The target is a 4Fe-4S ferredoxin-type domain-containing protein from Mucoromycotina.

Target sequence: MDTQFNHENDLQNCVDADYVTLNGFSFCTRHGLEVCEKCPIDSISDNNSKIEEMLTEKLSEEEIEKKWKGDSRSPFSVTKQWTRVGSGKPGCLEHKTVACPECFNWGDKILSDIQGKKKTKRAARKGKDKSNTRLE

Starting nanobody, numbered sequentially along its chain: QLQLVESGGGLVQPGGSLRLSCEASGSIFNIHTMAWYRQAPGKQRELVAWISSSGRIYYADSVKGRFTISRDNAKNTVYLQMNSLRPEDTAIYYCAAVQKDEYYGKTHWGKGTPVTVSS

Predicted starting complex, target first:
């Protein structure tokens, strides 16, 4: 019976898992990389499935076929800090929000690139949308 | 616990073929990508091929056209058909499976199956 219950990650910002999923996108916890030979991980295909769900909802098949790079896109990396929030789930450090759409916005960046939009305008809009206005 | 058991390794002459199998058993929930890695003595472990649960496939450049990965989800088994084997394919071949829930995940590794390509 080999049980590795005693994980080596005792630091405040570490978890015992090898991978973290941030708003549907998986990365190695140690390096924040979508593709890492050392951990190892290659999550491009799995993460593309998340992106393709979003693209299918928002774009025509023609736009997707012309502009979506699929598995040949550049790998993502984690650029915003995350930590375990009160539920044990991974939340962004800035907002303490699990699956934060503003901090973990790789899908939105791909969509914006396909549509030709400037990223800075979309970021300002996201701040307003988080103001709890979705109460019905 | 998720367990991965490889089989099918052995000694083969250059130009020959082998078929590796890896069966997942135990806690088989939410298995995503399954992969084959290899490690020759004194070298870093390298990715050979992977296949997602949806059937997407990747091959390392060094094995393209010679190796074929496939998956039987009903049997929780992944295969690696290795054709036109070369001495530089000599390594211990490891099955790996990424098991994730919505927030976290781990790679699980088999014990490996040795492949020797030699005259």
């Amino acid at each position: 019976m080999d049980t590795q219950f005693n994980h080596e990650n005792d630091l405040q910002n570490c978890v015992d898992a090898d991978y973290v999923t941030l708003n549907g996108f998986s990365f190695c916890t140690r390096h924040g990389l979508e593709v890492c030979e050392k951990c190892p991980i290659d999550s491009i295909s799995d993460n593309n499935s998340k992106i393709e769900e979003m693209l299918t909802e928002k774009l025509s098949e023609e736009e997707i076929e012309k502009k979506w790079k699929g598995d040949s896109r550049s790998p993502f990396s984690v650029t915003k800090q995350w930590t375990r929030v009160g539920s044990g789930k991974p939340g962004c450090l800035e907002h303490k929000t699990v699956a934060c759409p503003e901090c973990f916005n790789w899908g939105d960046k791909i969509l914006s690139d396909i549509q030709g939009k400037k990223k800075t305008k979309r970021a300002a809009r996201k701040g307003k949308d988080k103001s709890n206005t979705r109460l019905e | 616990q998720l367990q991965l058991v490889e089989s099918g390794g052995g000694l083969v002459q250059p130009g020959g073929s082998l078929r590796l199998s890896c069966e997942a058993s135990g806690s088989i929930f939410n298995i995503h990508t399954m992969a084959w890695y290899r490690q020759a003595p004194g070298k870093q472990r390298e990715l050979v091929a992977w296949i997602s649960s949806s059937g997407r496939i990747y091959y390392a450049d060094s094995v393209k056209g010679r190796f074929t990965i496939s998956r039987d989800n009903a049997k929780n088994t992944v295969y690696l058909q290795m054709n036109s084997l070369r001495p530089e394919d000599t390594a211990i071949y490891y099955c790996a499976a990424v098991q994730k829930d919505e927030y976290y995940g781990k790679t699980h590794w088999g014990k490996g199956t040795p492949v020797t390509v030699s005259s």

All structures and binding effects described here are predicted by computation, and none has been measured.

Q: In the starting template, CDR3 residue G105 forms backbone-to-backbone hydrogen bonds with target D18 and Y19, while T107 touches and hydrogen-bonds to that same tyrosine. What do G105V and T107F do together?

A: The mutant ranks worse and is dropped. It docks differently, with V105 against target Y19 and F107 against target P40. Position 105 loses its backbone bonds, perhaps because a branched side chain fits poorly so close to the target strand, though either mutation could be responsible.

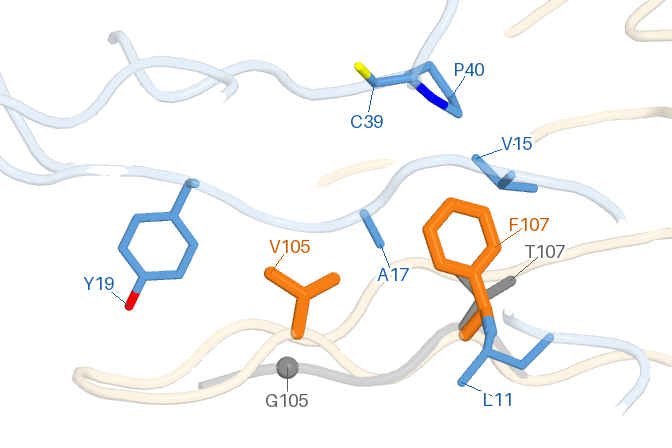
T107F and G105V near target Y19 and P40, with the old binder overlaid on the new pose, old side chains in gray, new ones in orange and target residues in blue. These views use one predicted model apiece and draw its polar contacts as dashes; some don't hold up in repeat predictions, and the text doesn't count them.

Q: S54 in CDR2 has no lasting contact with the target, and G105 pairs with the backbone of target D18 and Y19. How does a mutant with S54Y and G105S fare?

A: It ranks better and becomes the template. In an adjusted pose, Y54 lies against target S45 and D46 and hydrogen-bonds to the latter. S105 bonds to the backbone of target D18 and Y19, while binder H32 and T33 gain bonds to the backbone of target D42 and P40, respectively. Serine may suit its site by adding a hydroxyl with little bulk, but the two mutations are not tested separately.

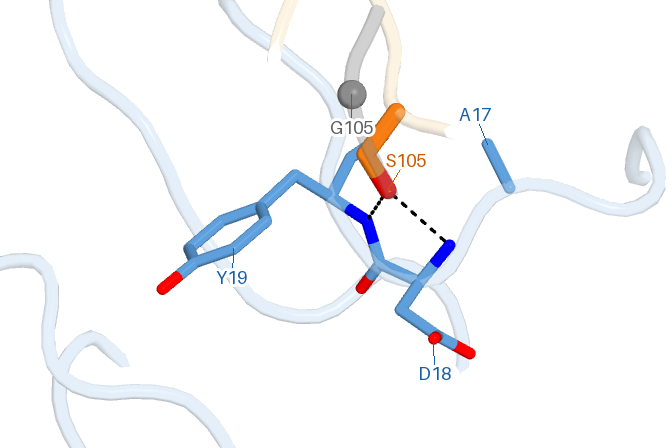
G105S beside target A17, D18 and Y19.

Q: M34 in CDR1 makes no regular target contact, Y54 meets target S45 and D46, and S105 bonds to target D18 and Y19. What follows from M34E, Y54R and S105G?

A: The modelled interaction gets weaker. E34 finds no partner, R54 bonds to target S49, and G105 pairs with the target backbone. The binder moves, and its H32, T33 and S52 lose hydrogen bonds to target P40 and D42, which may explain the decline.

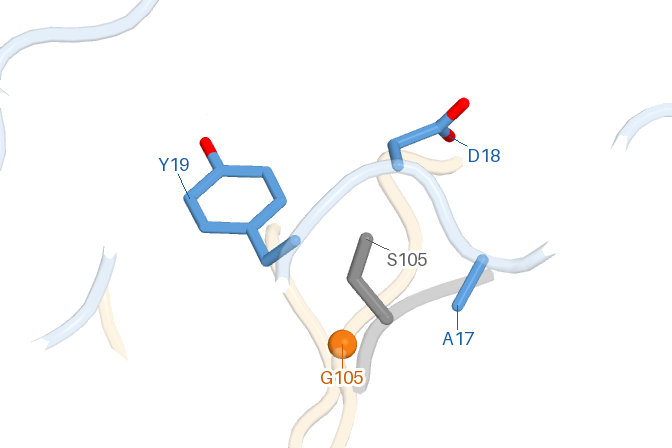
S105G with target A17, D18 and Y19.

Q: T33 in CDR1 touches target P40 and bonds to its backbone. What happens when T33Q is combined with Y54R, at the contact with target S45 and D46, and S105T, at the contact with target D18 and Y19?

A: This mutant ranks far worse. It cannot be placed reliably on the target, so there are no contacts to explain the result or single out a mutation.

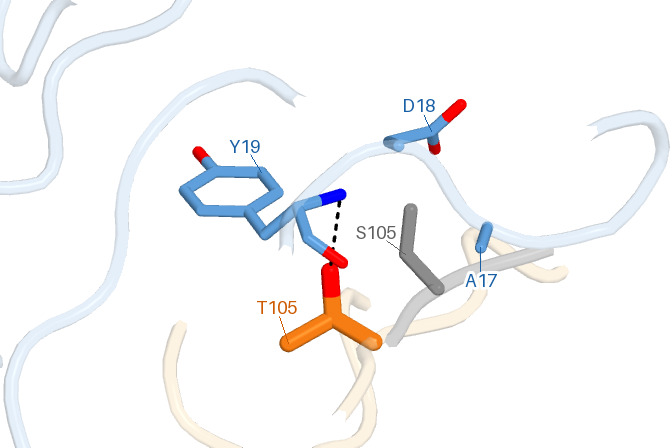
S105T and target residues A17, D18 and Y19.

Q: Binder Y54 rests on target S45 and D46, Y58 in CDR2 on target E37, and V98 in CDR3 on target Y19. What is the effect of Y54G, Y58N and V98I?

A: The set is predicted to be harmless but no real gain, so the template stays. G54 loses the helix contacts and N58 only grazes target E37, whereas I98 reaches target D18, Y19 and P40. Either the extra packing offsets the losses, or these two tyrosines contribute little.

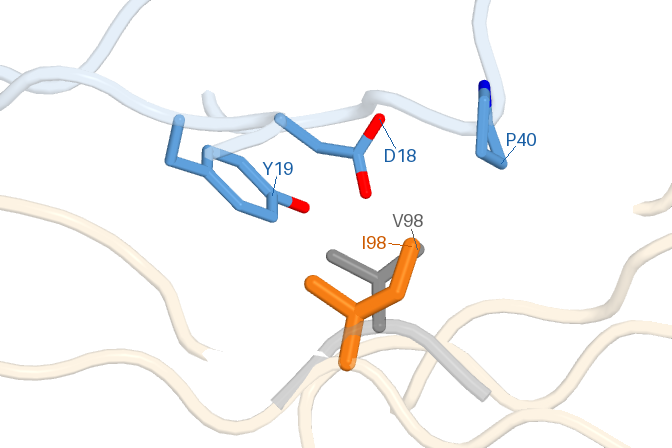
V98I among target D18, Y19 and P40.

Q: S52 in CDR2 hydrogen-bonds to target D42, and Y54 to target D46. Y104 in CDR3 nestles among target A17, V20, W82 and P90 and bonds to the backbone of G88. How do S52V, Y54H and Y104W compare?

A: The mutant is expected to be a weaker binder. W104 keeps most of the tyrosine's contacts, and H54 touches target D42 and S45. Valine has no hydroxyl to offer target D42, and binder T33 and W50 also lose hydrogen bonds, so the cost may lie mainly outside position 104.

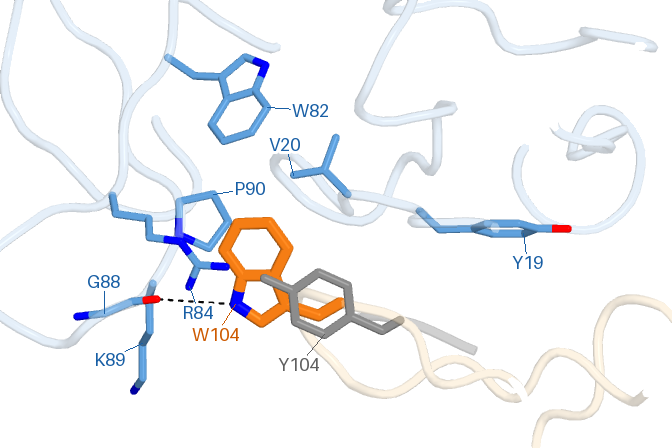
Y104W with target V20, W82, G88 and P90.

Q: Binder Y58 touches target E37, Y104 fills the pocket around target V20, W82 and P90, and T107 bonds to target D18. What comes of Y58S, Y104N and T107I?

A: They are predicted to destabilize the complex greatly. S58 bonds to target E37 and I107 meets target D16 and A17, but N104 leaves the pocket and merely brushes target Y19. A small polar amide probably cannot replace an aromatic ring on this nonpolar surface.

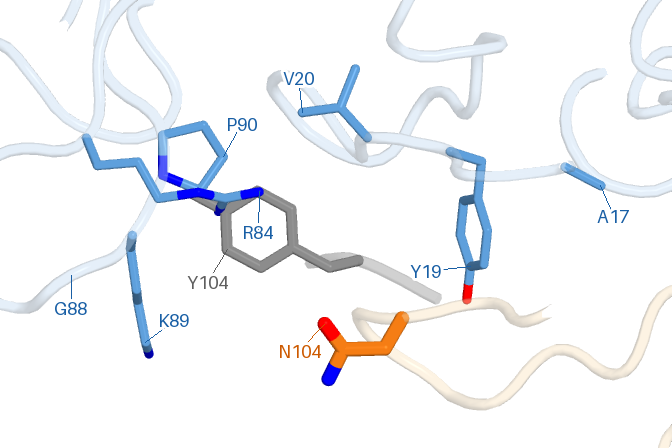
Y104N with target A17, Y19, V20 and P90.

Q: In CDR3, E102 makes only glancing contact with target T21, and T107 bonds to target D18. Where do E102P and T107R leave the design?

A: It ranks worse. P102 stays marginal, while R107 forms a salt bridge with target D18 and bonds to the backbone of C39 and P40. Binder T33 loses its hold on target P40, however, and R56 parts from target V35, so the new interactions may come at the expense of existing ones.

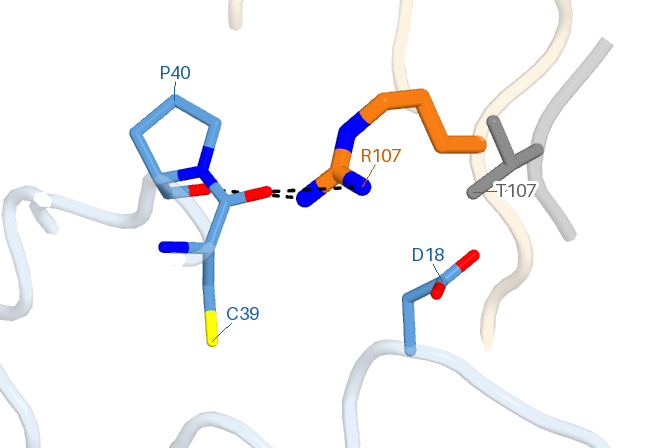
T107R beside target D18, C39 and P40.

Q: Y103 in CDR3 pairs its backbone with target T21 and lies against target K89, P90 and V98. Binder Y54 meets target S45 and D46, and Y58 meets target E37. What do Y54L, Y58H and Y103T do?

A: The modelled interaction gets much weaker. In a displaced pose, L54 contacts target I44, S45 and D71, and H58 bonds to target E37, but T103 holds on to nothing. Losing the ring at 103 is a plausible cause, although CDR1 sheds contacts too.

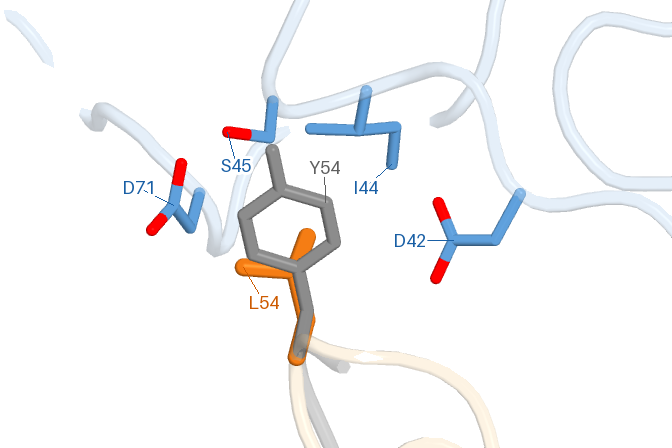
Y54L near target D42, I44, S45 and D71, with the old binder overlaid on the new pose.

Q: H32 in CDR1 hydrogen-bonds to target Y19 and the backbone of D42. Binder S52 and Y54 bond to target D42 and D46, respectively. How does the complex respond to H32F, S52N and Y54N?

A: The combination is predicted to be very harmful. The binder repositions, none of the new side chains keeps a partner, and its T33 and W50 lose bonds to the target backbone. Changing CDR1 and CDR2 together seems to undo their shared polar network.

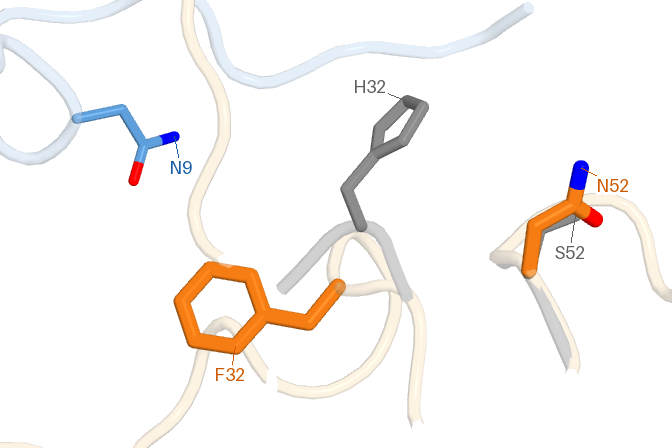
H32F and S52N with target N9, the old binder superimposed on the new pose.

Q: Binder Y58 touches target E37, Y103 contacts target T21, K89, P90 and V98, and S105 bonds to target D18 and Y19. What if all three become basic, through Y58K, Y103R and S105R?

A: A much weaker binder is expected, and no dependable pose emerges. Arginine might be repelled by target K89 at position 103 or crowded at 105, but no contacts are available to confirm either idea.

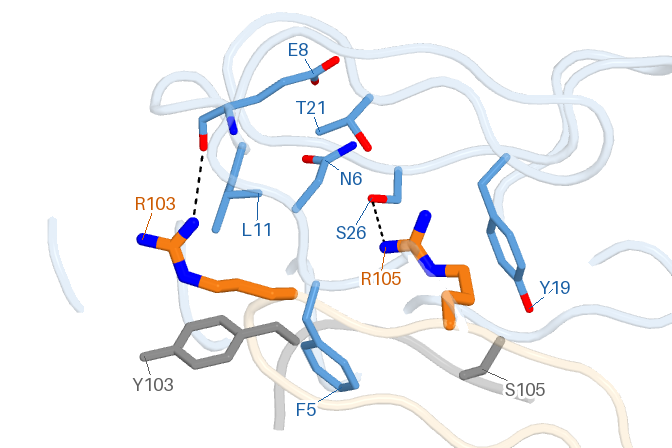
S105R and Y103R with target residues including F5, E8, Y19 and T21.

Q: Binder Y54 sits by target S45 and D46, Y58 by target E37, and Y104 by target V20, W82 and P90. What results from Y54E, Y58W and Y104R?

A: The mutant ranks far worse, and its placement is uncertain. Chemistry alone suggests two possible problems: glutamate would face the acidic target D46, and arginine would bring charge into a largely nonpolar pocket.

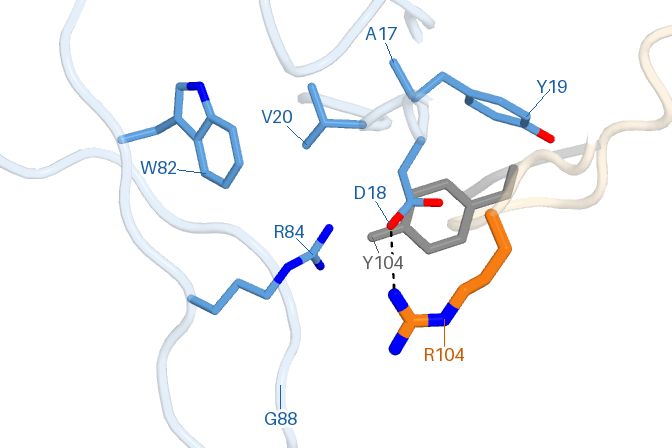
Y104R with target V20, W82, R84 and G88.

Q: R56 in CDR2 touches target V35 and forms a salt bridge with target D42, while binder V98 leans on target Y19. How do R56L and V98K fare?

A: They are predicted to destabilize the complex. L56 still touches target D42 but cannot pair with its charge. K98 gains a salt bridge to target D18 and contacts target P40, which binder T33 gives up. The new charge pair apparently does not repay these losses.

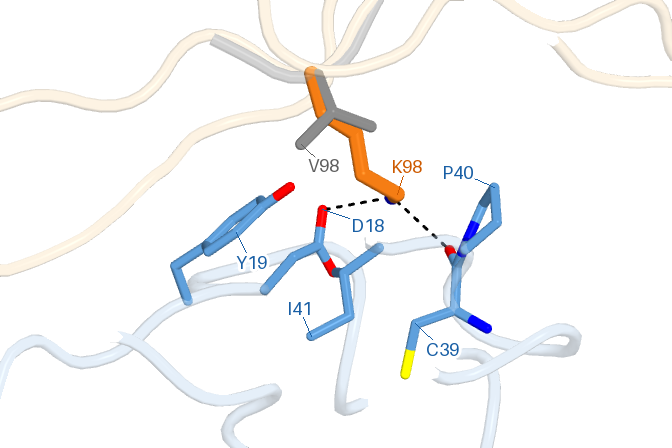
V98K near target D18, C39 and P40, with the old binder overlaid on the new pose.

Q: Binder R56 pairs with target D42, while Y103 and Y104 cover the target surface around V20, W82, K89 and P90. What is the effect of R56H, Y103W and Y104S?

A: The modelled interaction becomes far weaker, with no trustworthy pose to inspect. Removing both the arginine and the ring at 104 could account for this, so tryptophan at 103 cannot be judged separately.

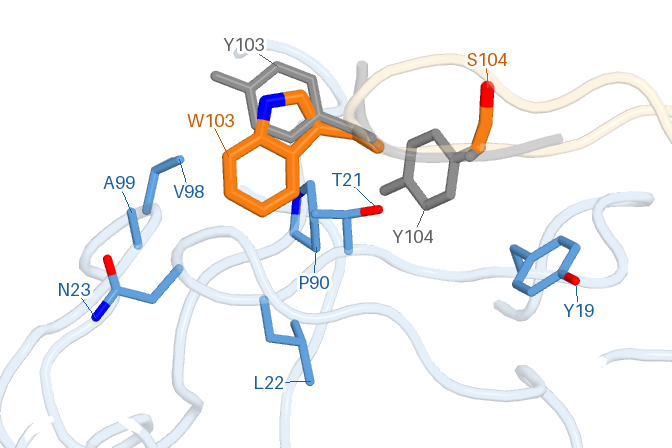
Y103W and Y104S placed on the earlier design's pose, near target T21, P90 and V98.

Q: Binder H32 bonds to target Y19 and D42, and Y104 occupies the pocket lined by target A17, V20, W82 and P90. What happens with H32V and Y104D?

A: The pair is predicted to be strongly harmful. V32 touches target Y19 without the histidine's hydrogen bonds. D104 forms a salt bridge with target R84 but abandons the pocket, which suggests that a charge pair is a poor substitute for aromatic packing here.

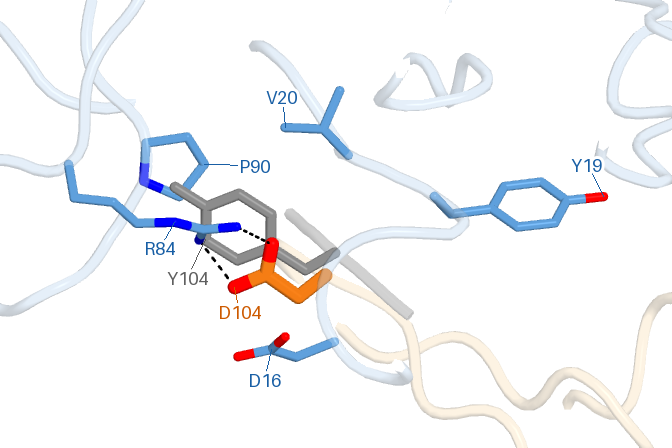
Y104D with target V20, R84 and P90, the old binder superimposed on the new pose.

Q: Binder H32 bonds to target Y19 and D42, Y54 to target D46, and T107 to target D18. What comes of H32P, Y54G and T107S?

A: The mutant is expected to be a stronger binder, and all three mutations enter the template. P32 settles against target D46, G54 only skims target S45 and D71, and S107 bonds to target D18 through both backbone and side chain. Binder T33 moves its hydrogen bond from target P40 to D42, while K100 trades a salt bridge with target D46 for contacts with G24 and S26. Smaller residues may let the loops seat more comfortably, but no single mutation can take the credit.

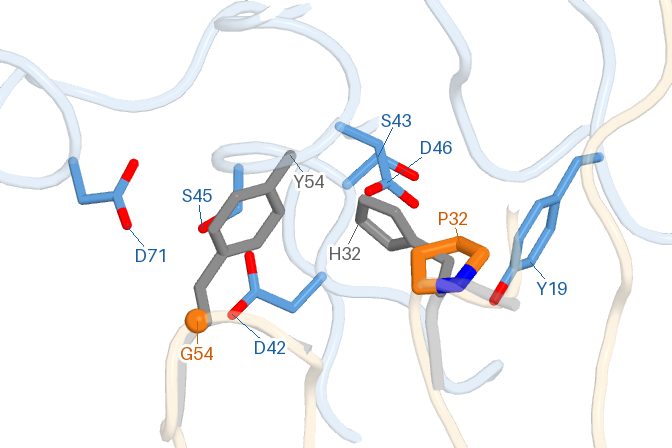
H32P and Y54G near target D42, S45, D46 and D71, with the old binder overlaid on the new pose.

Q: In CDR3, the backbone of D101 bonds to target T21, Y104 fills its pocket and bonds to target G88, and S105 pairs with target D18 and Y19. What do D101Q, Y104F and S105F do?

A: The mutant ranks far worse. CDR3 slips along the target: Q101 bonds to target Y19, F105 pairs with target A17, and F104 leaves the pocket for target D16. The missing hydroxyl at 104 and the added bulk at 105 are both plausible causes.

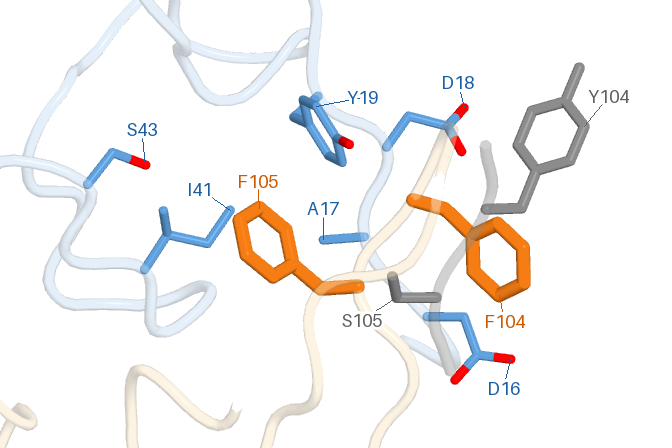
Y104F and S105F near target D16, A17, Y19 and I41, with the old binder overlaid on the new pose.

The best design overall carries H32P, S54G, G105S and T107S relative to the starting nanobody. It ranks far better than the start, and its interface is predicted with confidence.

Final sequence: QLQLVESGGGLVQPGGSLRLSCEASGSIFNIPTMAWYRQAPGKQRELVAWISSGGRIYYADSVKGRFTISRDNAKNTVYLQMNSLRPEDTAIYYCAAVQKDEYYSKSHWGKGTPVTVSS

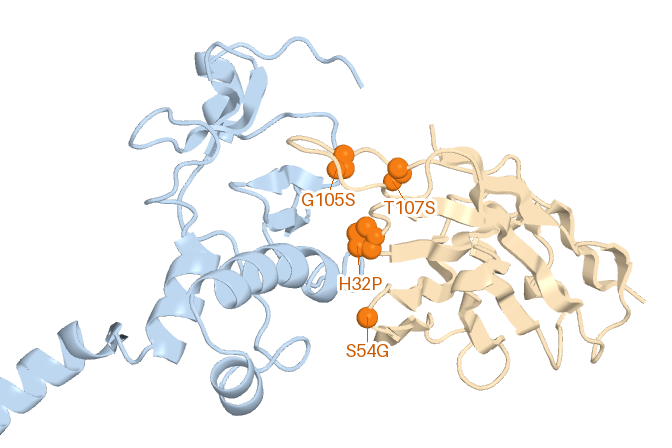
The final complex, with the target in pale blue, the binder in pale orange and the side chains that differ from the start as orange spheres.

Against this target, the predictions favor a CDR3 that pairs its backbone with target D18, Y19 and T21 and presents two aromatic rings. Binder Y103 covers target K89, P90 and V98, while Y104 fills the pocket around target V20, W82 and P90 and bonds to G88. Every mutant with a nonaromatic residue at either position ranks far worse, although each carries other mutations too. Beside these rings, the predictions favor small polar residues, with serine at 105 and 107.

At the target's E37 to D46 stretch, they favor binder W50 against E37, P40 and D42, hydroxyls at 33 and 52 to bond with D42, and arginine at 56 to pair with its charge. Proline at 32 and glycine at 54 do well in combination with serine at 107, so position 54 appears not to need a large side chain.

The predictions disfavor combinations that put charged or small residues at 103 or 104, add bulk at 105 or 107, or strip target D42 of its polar partners. They also give no reason to chase salt bridges to target D18 or R84 at the cost of existing packing and hydrogen bonds.